# A helical minibinder against an HK97 gp10 family phage protein

A tryptophan, the only one in the site, sits in a loop near the N-terminus of this HK97 gp10 family phage protein from Thermomonosporaceae. Nearby helices present leucines and an isoleucine, flanked by arginines.

Target sequence: MAQRVEIAGWDRLLRRLNDLPEDIHEGAVKAITDAANDVRDETRDTVRVDTGRARDGTVARINAARLRAEVGWFDPDLYYMKFQEFGTEEITANPALTLAAQRERRRFAQRLSADVRAALEGRL

Starting binder, 63 residues: MTDEDFDRMDELFERGRKSPEGAREFQEEWERRVREAEARGDDDDLMYLGADKALFDALALLA

This is the structural model for those sequences.
Amino acid sequence: MAQRVEIAGWDRLLRRLNDLPEDIHEGAVKAITDAANDVRDETRDTVRVDTGRARDGTVARINAARLRAEVGWFDPDLYYMKFQEFGTEEITANPALTLAAQRERRRFAQRLSADVRAALEGRL
Amino acid sequence: MTDEDFDRMDELFERGRKSPEGAREFQEEWERRVREAEARGDDDDLMYLGADKALFDALALLA
Repeated sequence: MAQRVEIAGWDRLLRRLNDLPEDIHEGAVKAITDAANDVRDETRDTVRVDTGRARDGTVARINAARLRAEVGWFDPDLYYMKFQEFGTEEITANPALTLAAQRERRRFAQRLSADVRAALEGRL
Repeated sequence: MTDEDFDRMDELFERGRKSPEGAREFQEEWERRVREAEARGDDDDLMYLGADKALFDALALLA
């Protein structure tokens, strides 16, 4: 299985969002999309680039209707990226995806607040 | 936070949308949960609580 991350705890917030005004939902979609793309881009900048496949194969998958996003390596040929992230006896760990996801986890609430407020103001 | 804790926050979120007393109860519980999550260093709970508050405040602007 390929290595990937997703935003934890989001399932409970989805139930509220199904009943929320369209502007708030629009802001939440933007926030999750930008978060996923930033995690993807930061991961791409940090992975070892000797073949380019790890960088080019870092993908963000966004399901706007479910307010879910995943970032990682989904190509079966990139199965070895878990060894790069966590290391082995012979491979020094390079946790590019893990660290990018941690940084986004710490800033996501601010992102969501800003994007929802912007959507309510018609500025998206 | 436990499932019961999340369920309590869900209840207070909905009551907070309906009355000023409910909004005060949400804020008080939210602040308590934030302090507890900070004390545990629980980044997952802090992210959830921050997102939940962001949505709550957005709904208050529409009221």

All structures here were modelled, and every verdict rests on a prediction for the interface, with no affinity ever measured.

At the start, binder helix 1 faced target R12, R15 and R16, while helix 3 ran from target R105 across the nonpolar surface to L120. Each mutant carried two substitutions in the binder and was compared with the reference, the best design up to that point.

## The arginine edge and the leucine patch

The first mutant was D10->S/L55->T. Binder D10 had formed salt bridges with target R12, R15 and R16, and L55 had rested against target L17 and L112. Predicted affinity was much lower, and the starting design remained the reference. The mutant could not be placed reliably on the target. A short, polar threonine plausibly covered the leucines poorly, though its effect could not be separated from that of the serine.

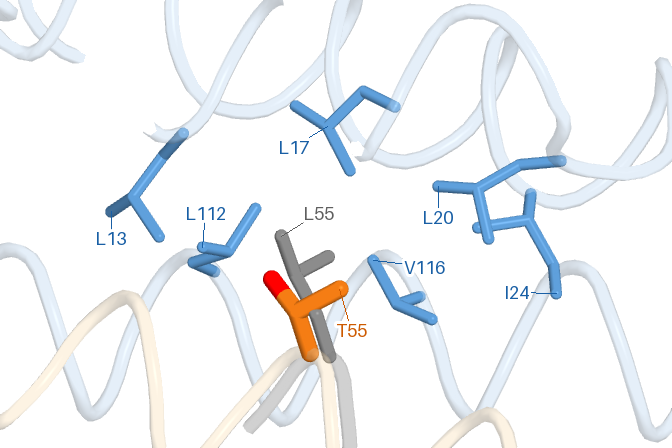
L55->T near target L17, L20, I24 and L112, with the old side chain in gray, the new one in orange and target residues in blue, as in every close-up. Throughout, dashed lines are the polar contacts of just the one model drawn; the text goes by what most predictions agree on, which may be fewer bonds.

In F13->D/Y48->W, binder F13 had lain against target R16, and Y48 against target R12 and L13. Predicted affinity was essentially unchanged, and neither substitution was kept. D13 stayed against R16 and added a salt bridge to it. W48 touched target I7, G9 and L13 and hydrogen-bonded to the G9 backbone. These new interactions may only have made up for what the original rings had provided.

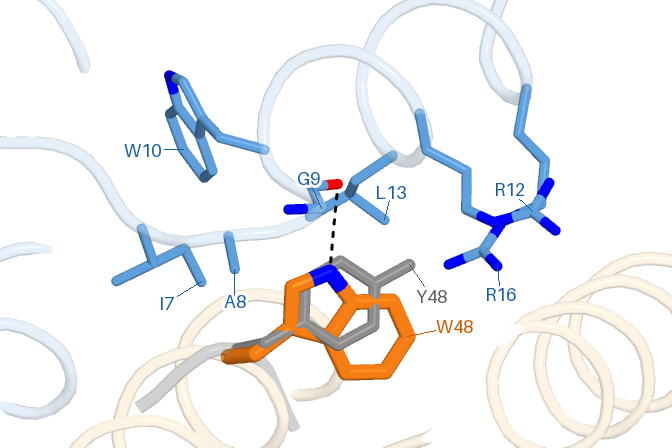
Y48->W with target I7, G9, W10, R12 and L13.

D3->W/F13->N replaced the binder's D3, a salt-bridge partner of target R12, and the same phenylalanine beside target R16. The result was a large predicted loss. W3 lay against R12, and N13 only grazed R16. Binder M47, A51 and L55 picked up contacts with target W10, L13 and L20, respectively, but these apparently did not make up for a looser hold on the arginines.

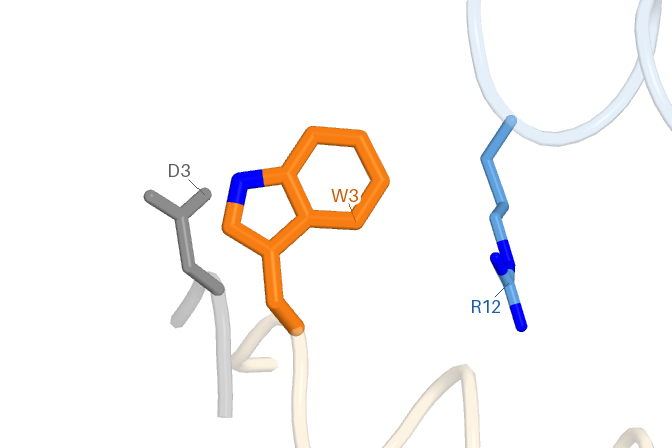
D3->W beside target R12.

D10->A/L55->F returned to the binder aspartate among target R12, R15 and R16 and the leucine on target L17 and L112. This mutant was expected to be a stronger binder and became the reference. F55 spread across target L13, L17, L20, I24, A28 and L112, while A10 sat against R16. Binder F13 also reached target L17, and binder D7 lost its salt bridge to R12. The ring probably filled the nonpolar patch better than leucine had, though the alanine may have contributed. The salt bridges of D10 were evidently dispensable in this combination.

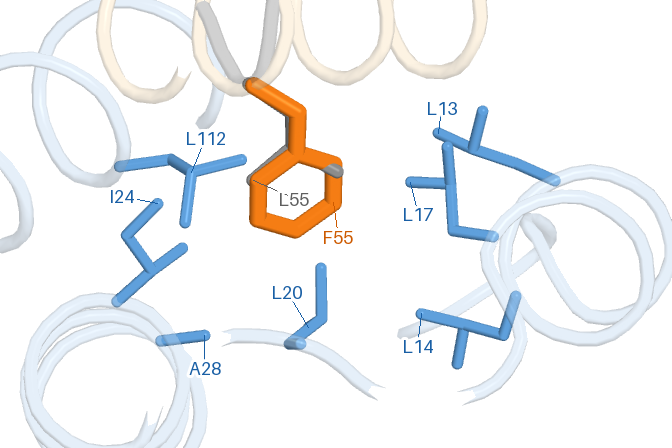
L55->F among target L13, L17, L20, I24, A28 and L112.

## Around the central contact

F6->V/A54->L altered binder F6, which had leaned on target R12, and A54, which had sat against target L112 and S113. Predicted affinity fell sharply, and no dependable binding mode emerged. Valine may have been too short to cover the arginine, or leucine too large for the close approach of the two helices.

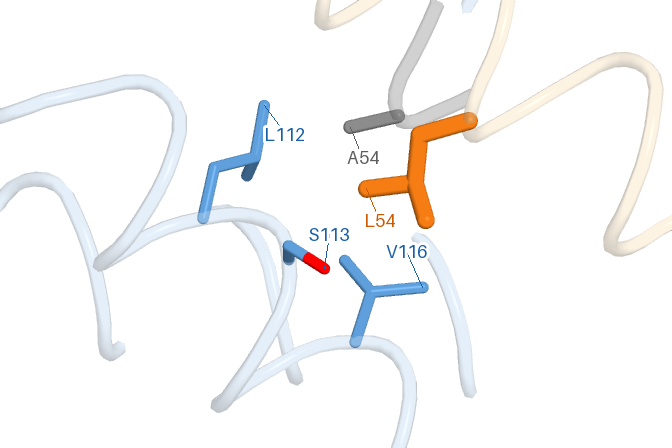
A54->L facing target L112, S113 and V116.

Next came M47->K/A60->N. Binder M47 had touched target A8, R105 and F108, whereas A60 had no regular partner on the target. The mutant was expected to be a much weaker binder, and its position in the complex was uncertain. Lysine would have brought positive charge next to R105, a plausible penalty, while asparagine could have destabilized helix 3.

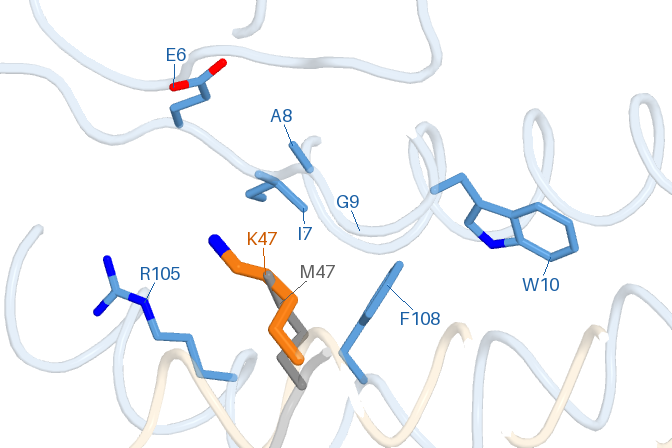
M47->K near target A8, R105 and F108.

In F13->E/Y48->F, the binder's F13 had contacted target R16 and L17, and its Y48 target L13. A large predicted loss followed. E13 formed a salt bridge with R16 but did not reach L17. F48 still touched L13, although binder D52 no longer did. Lost nonpolar contact may have mattered, but aspartate at position 13 had been tolerated in a different background, so the contacts gave no full explanation.

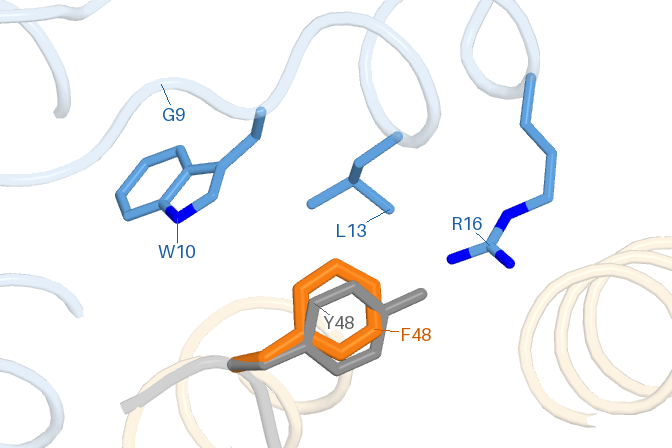
Y48->F with target G9, W10, L13 and R16.

## Helix 3 along the nonpolar surface

F55->A/L59->F exchanged the binder ring spanning target L13, L17, L20, I24, A28 and L112, together with a leucine that had met target P21 and I24. Predicted affinity was far lower. A55 merely brushed L13 and L17, F59 only skimmed L17, and binder D52 lost touch with L13. A phenylalanine one helical turn along apparently could not stand in for the one at position 55.

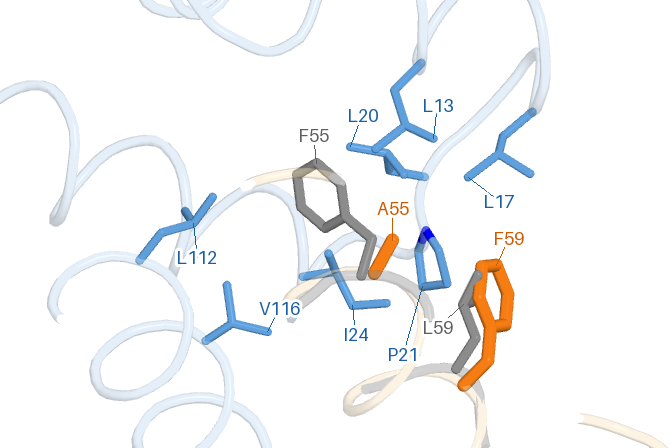
F55->A/L59->F with target L13, L17, L20, P21, I24 and L112.

D52->A/F55->A took away the same ring along with binder D52, which had touched target L13 and formed a salt bridge with R16. This mutant, too, was expected to bind much more weakly. The binder shifted: A55 had no lasting contact, and A52 only brushed target W10 and L13. Binder F6 and D7 met R16 as F13 left it, while binder A58 and L61 lost target I24 and L120. Emptying the middle of the interface probably removed what had held helix 3 in register.

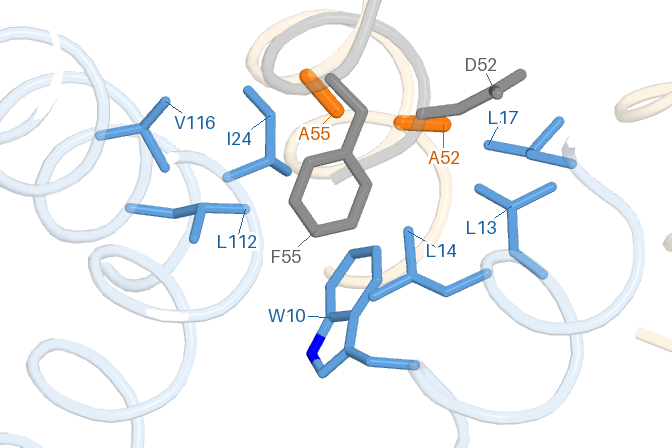
D52->A/F55->A with target W10, L13, L17, I24 and L112.

F55->Q/L62->P changed the ring on the leucine patch and binder L62, which had covered target P21, I24 and L120. The predicted loss was large, with no trustworthy placement of the binder. Glutamine would have put a polar amide among nonpolar side chains, and proline could have distorted the end of helix 3. Either might have been enough.

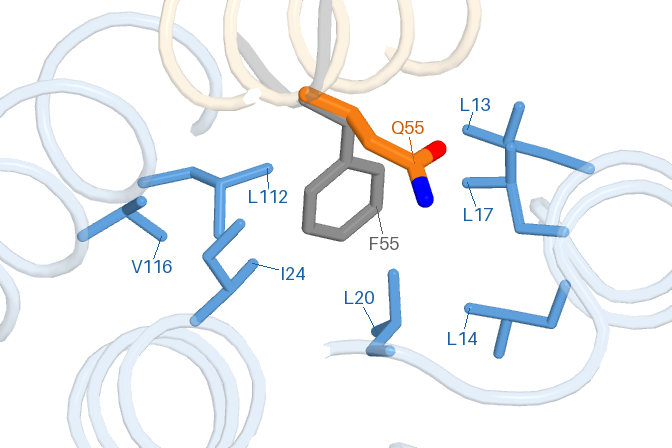
F55->Q, overlaid on the reference's pose, with target L13, L17, L20, I24 and L112.

## The tryptophan loop and the flanking arginines

In F6->W/Y48->L, binder F6 had rested on target R12 and Y48 on target L13. The pair gave a predicted gain and was carried forward as the new reference. W6 stayed on R12, and L48 met target G9 and W10. Binder F13 gave up R16 and gained target L13, while binder M47 lost target A8 and D52 largely let go of L13. The broader indole may have covered the arginine better, and leucine may have fitted the loop more closely, but neither was tested alone.

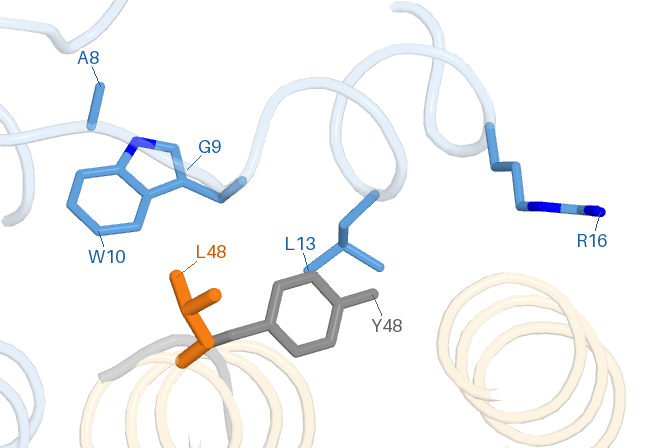
Y48->L beside target G9, W10 and L13.

D3->S/E14->P replaced two acidic residues of binder helix 1, which had formed salt bridges with target R12 and R16, respectively. Predicted affinity dropped steeply. Neither new residue kept up contact with the target. Binder D52 regained target L13, but F55 lost it, and binder D43 no longer lay against target R106. The missing charge pairs and a proline within the helix were both likely costs.

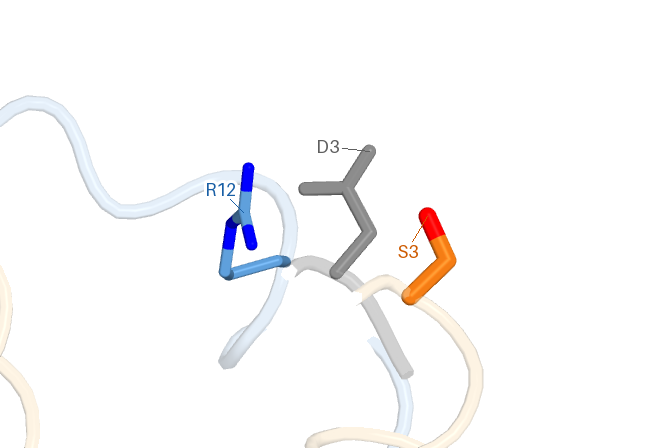
D3->S near target R12.

D3->W/D43->W involved the binder aspartates paired with target R12 and R106, the latter also lying against its arginine. The mutant was expected to be a far weaker binder. Its position shifted, with W43 against R106 and W3 hardly reaching R12. Binder F13 lost target L13 and L17, and F55 also lost L13. The charge pairs at the edges may have helped align the nonpolar center, a role the tryptophans did not fill.

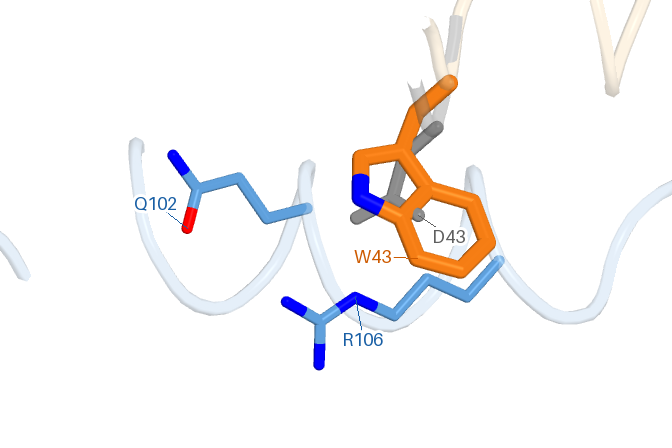
D43->W beside target Q102 and R106.

W6->F/V34->D restored the original binder residue where W6 had lain on target R12, and changed V34, a helix 2 residue with no consistent target contact. The outcome was a large predicted loss, and the complex could not be modelled with confidence. Since earlier references had bound in the model with F6, suspicion fell mainly on the aspartate, which may have disturbed the binder's own fold.

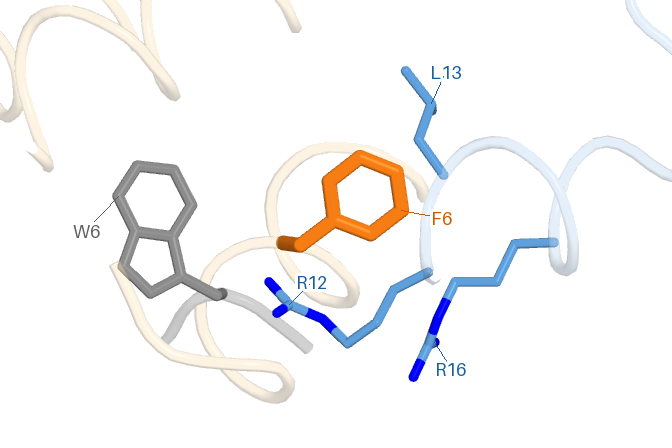
W6->F with target R12, L13 and R16.

In D44->E/A51->L, binder D44 had formed a salt bridge with target R105, and A51 had touched target W10. Predicted affinity was much lower. L51 reached target W10, F108, A109 and L112, and binder D52 formed a salt bridge with target R16. However, E44 held no contact and binder F55 lost target A28. The bulkier leucine may have propped helix 3 away from the surface, or the lost R105 pairing may have outweighed the added contacts.

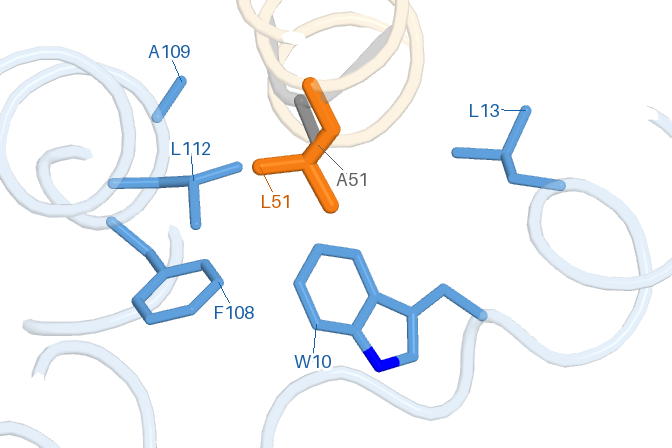
A51->L among target W10, F108, A109 and L112.

D43->E/D52->E lengthened two binder acids: D43 had lain against target R106 in a salt bridge, and D52 had only grazed target L13. This produced a large predicted loss and no reliable bound arrangement. Both charges were preserved, so side-chain length may have mattered, but the earlier contacts did not account for so large an effect.

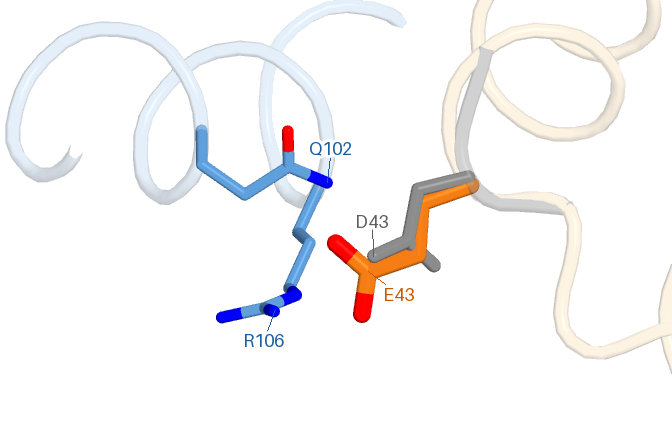
D43->E, overlaid on the reference's pose, near target Q102 and R106.

D7->Q/L48->R changed binder D7, which in this reference again paired with target R12, and L48, which had touched target G9 and W10. Much weaker binding was predicted, with the binder's placement unresolved. Both substitutions made the binder less negative opposite an arginine-rich site, and R48 would also have put a charge against the tryptophan loop. Either effect could have contributed.

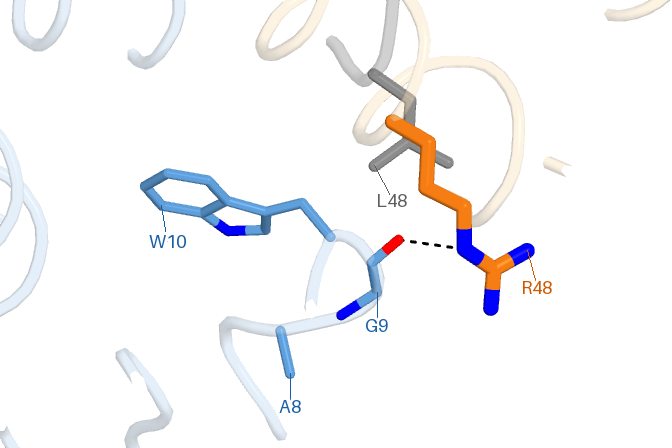
L48->R beside target A8, G9 and W10.

In F55->H/L62->A, binder F55 had covered target L13, L20, I24, A28 and L112, and L62 target P21, I24 and L120. Predicted affinity was far lower, and no convincing complex formed in the model. Histidine retained a ring, but a smaller and more polar one, while alanine would have had less reach toward L120. Together they probably left too little nonpolar surface on helix 3.

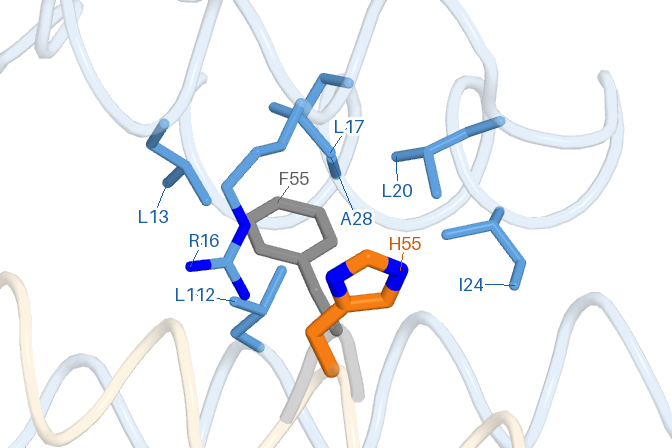
F55->H among target L13, L20, I24, A28 and L112.

## The whole interface

The best design carried F6->W/D10->A/Y48->L/L55->F. It was expected to be a much stronger binder than the start, and its interface was modelled with confidence.

Final binder: MTDEDWDRMAELFERGRKSPEGAREFQEEWERRVREAEARGDDDDLMLLGADKAFFDALALLA

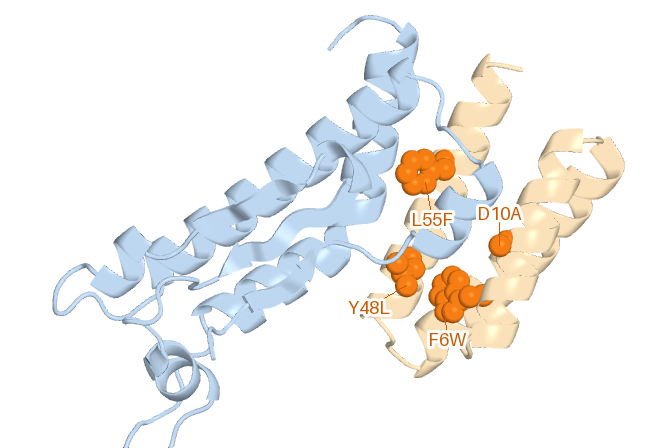
The final complex, with the target in pale blue, the binder in pale orange and the side chains that differ from the start as orange spheres.

Because substitutions always came in pairs, the preference at any single position remained an inference. The predictions favored a large nonpolar ring at binder position 55, covering target L13, L20, I24, A28 and L112. Every mutant with a smaller or more polar residue there was a large predicted loss. Around it, the favored design kept binder alanines at 51, 54 and 58, where the surfaces came close, and leucines at 59, 61 and 62 against target P21, I24 and L120. Binder L48 met the target's G9 and W10, and M47 covered target R105 and F108.

At the edges, the predictions favored binder acids facing target arginines: D3 and D7 with R12, E14 with R16, D43 with R106 and D44 with R105. Helix 1 also supplied nonpolar contact, with binder W6 on target R12, A10 on R16 and F13 on L13 and L17. Extra salt bridges or contacts did not by themselves bring a predicted gain. The combinations to avoid included positive charge at binder 47 or 48, added bulk at 51 or 54, replacement of the aspartates at 3, 43 or 44, prolines in the helices, and a charge in place of V34.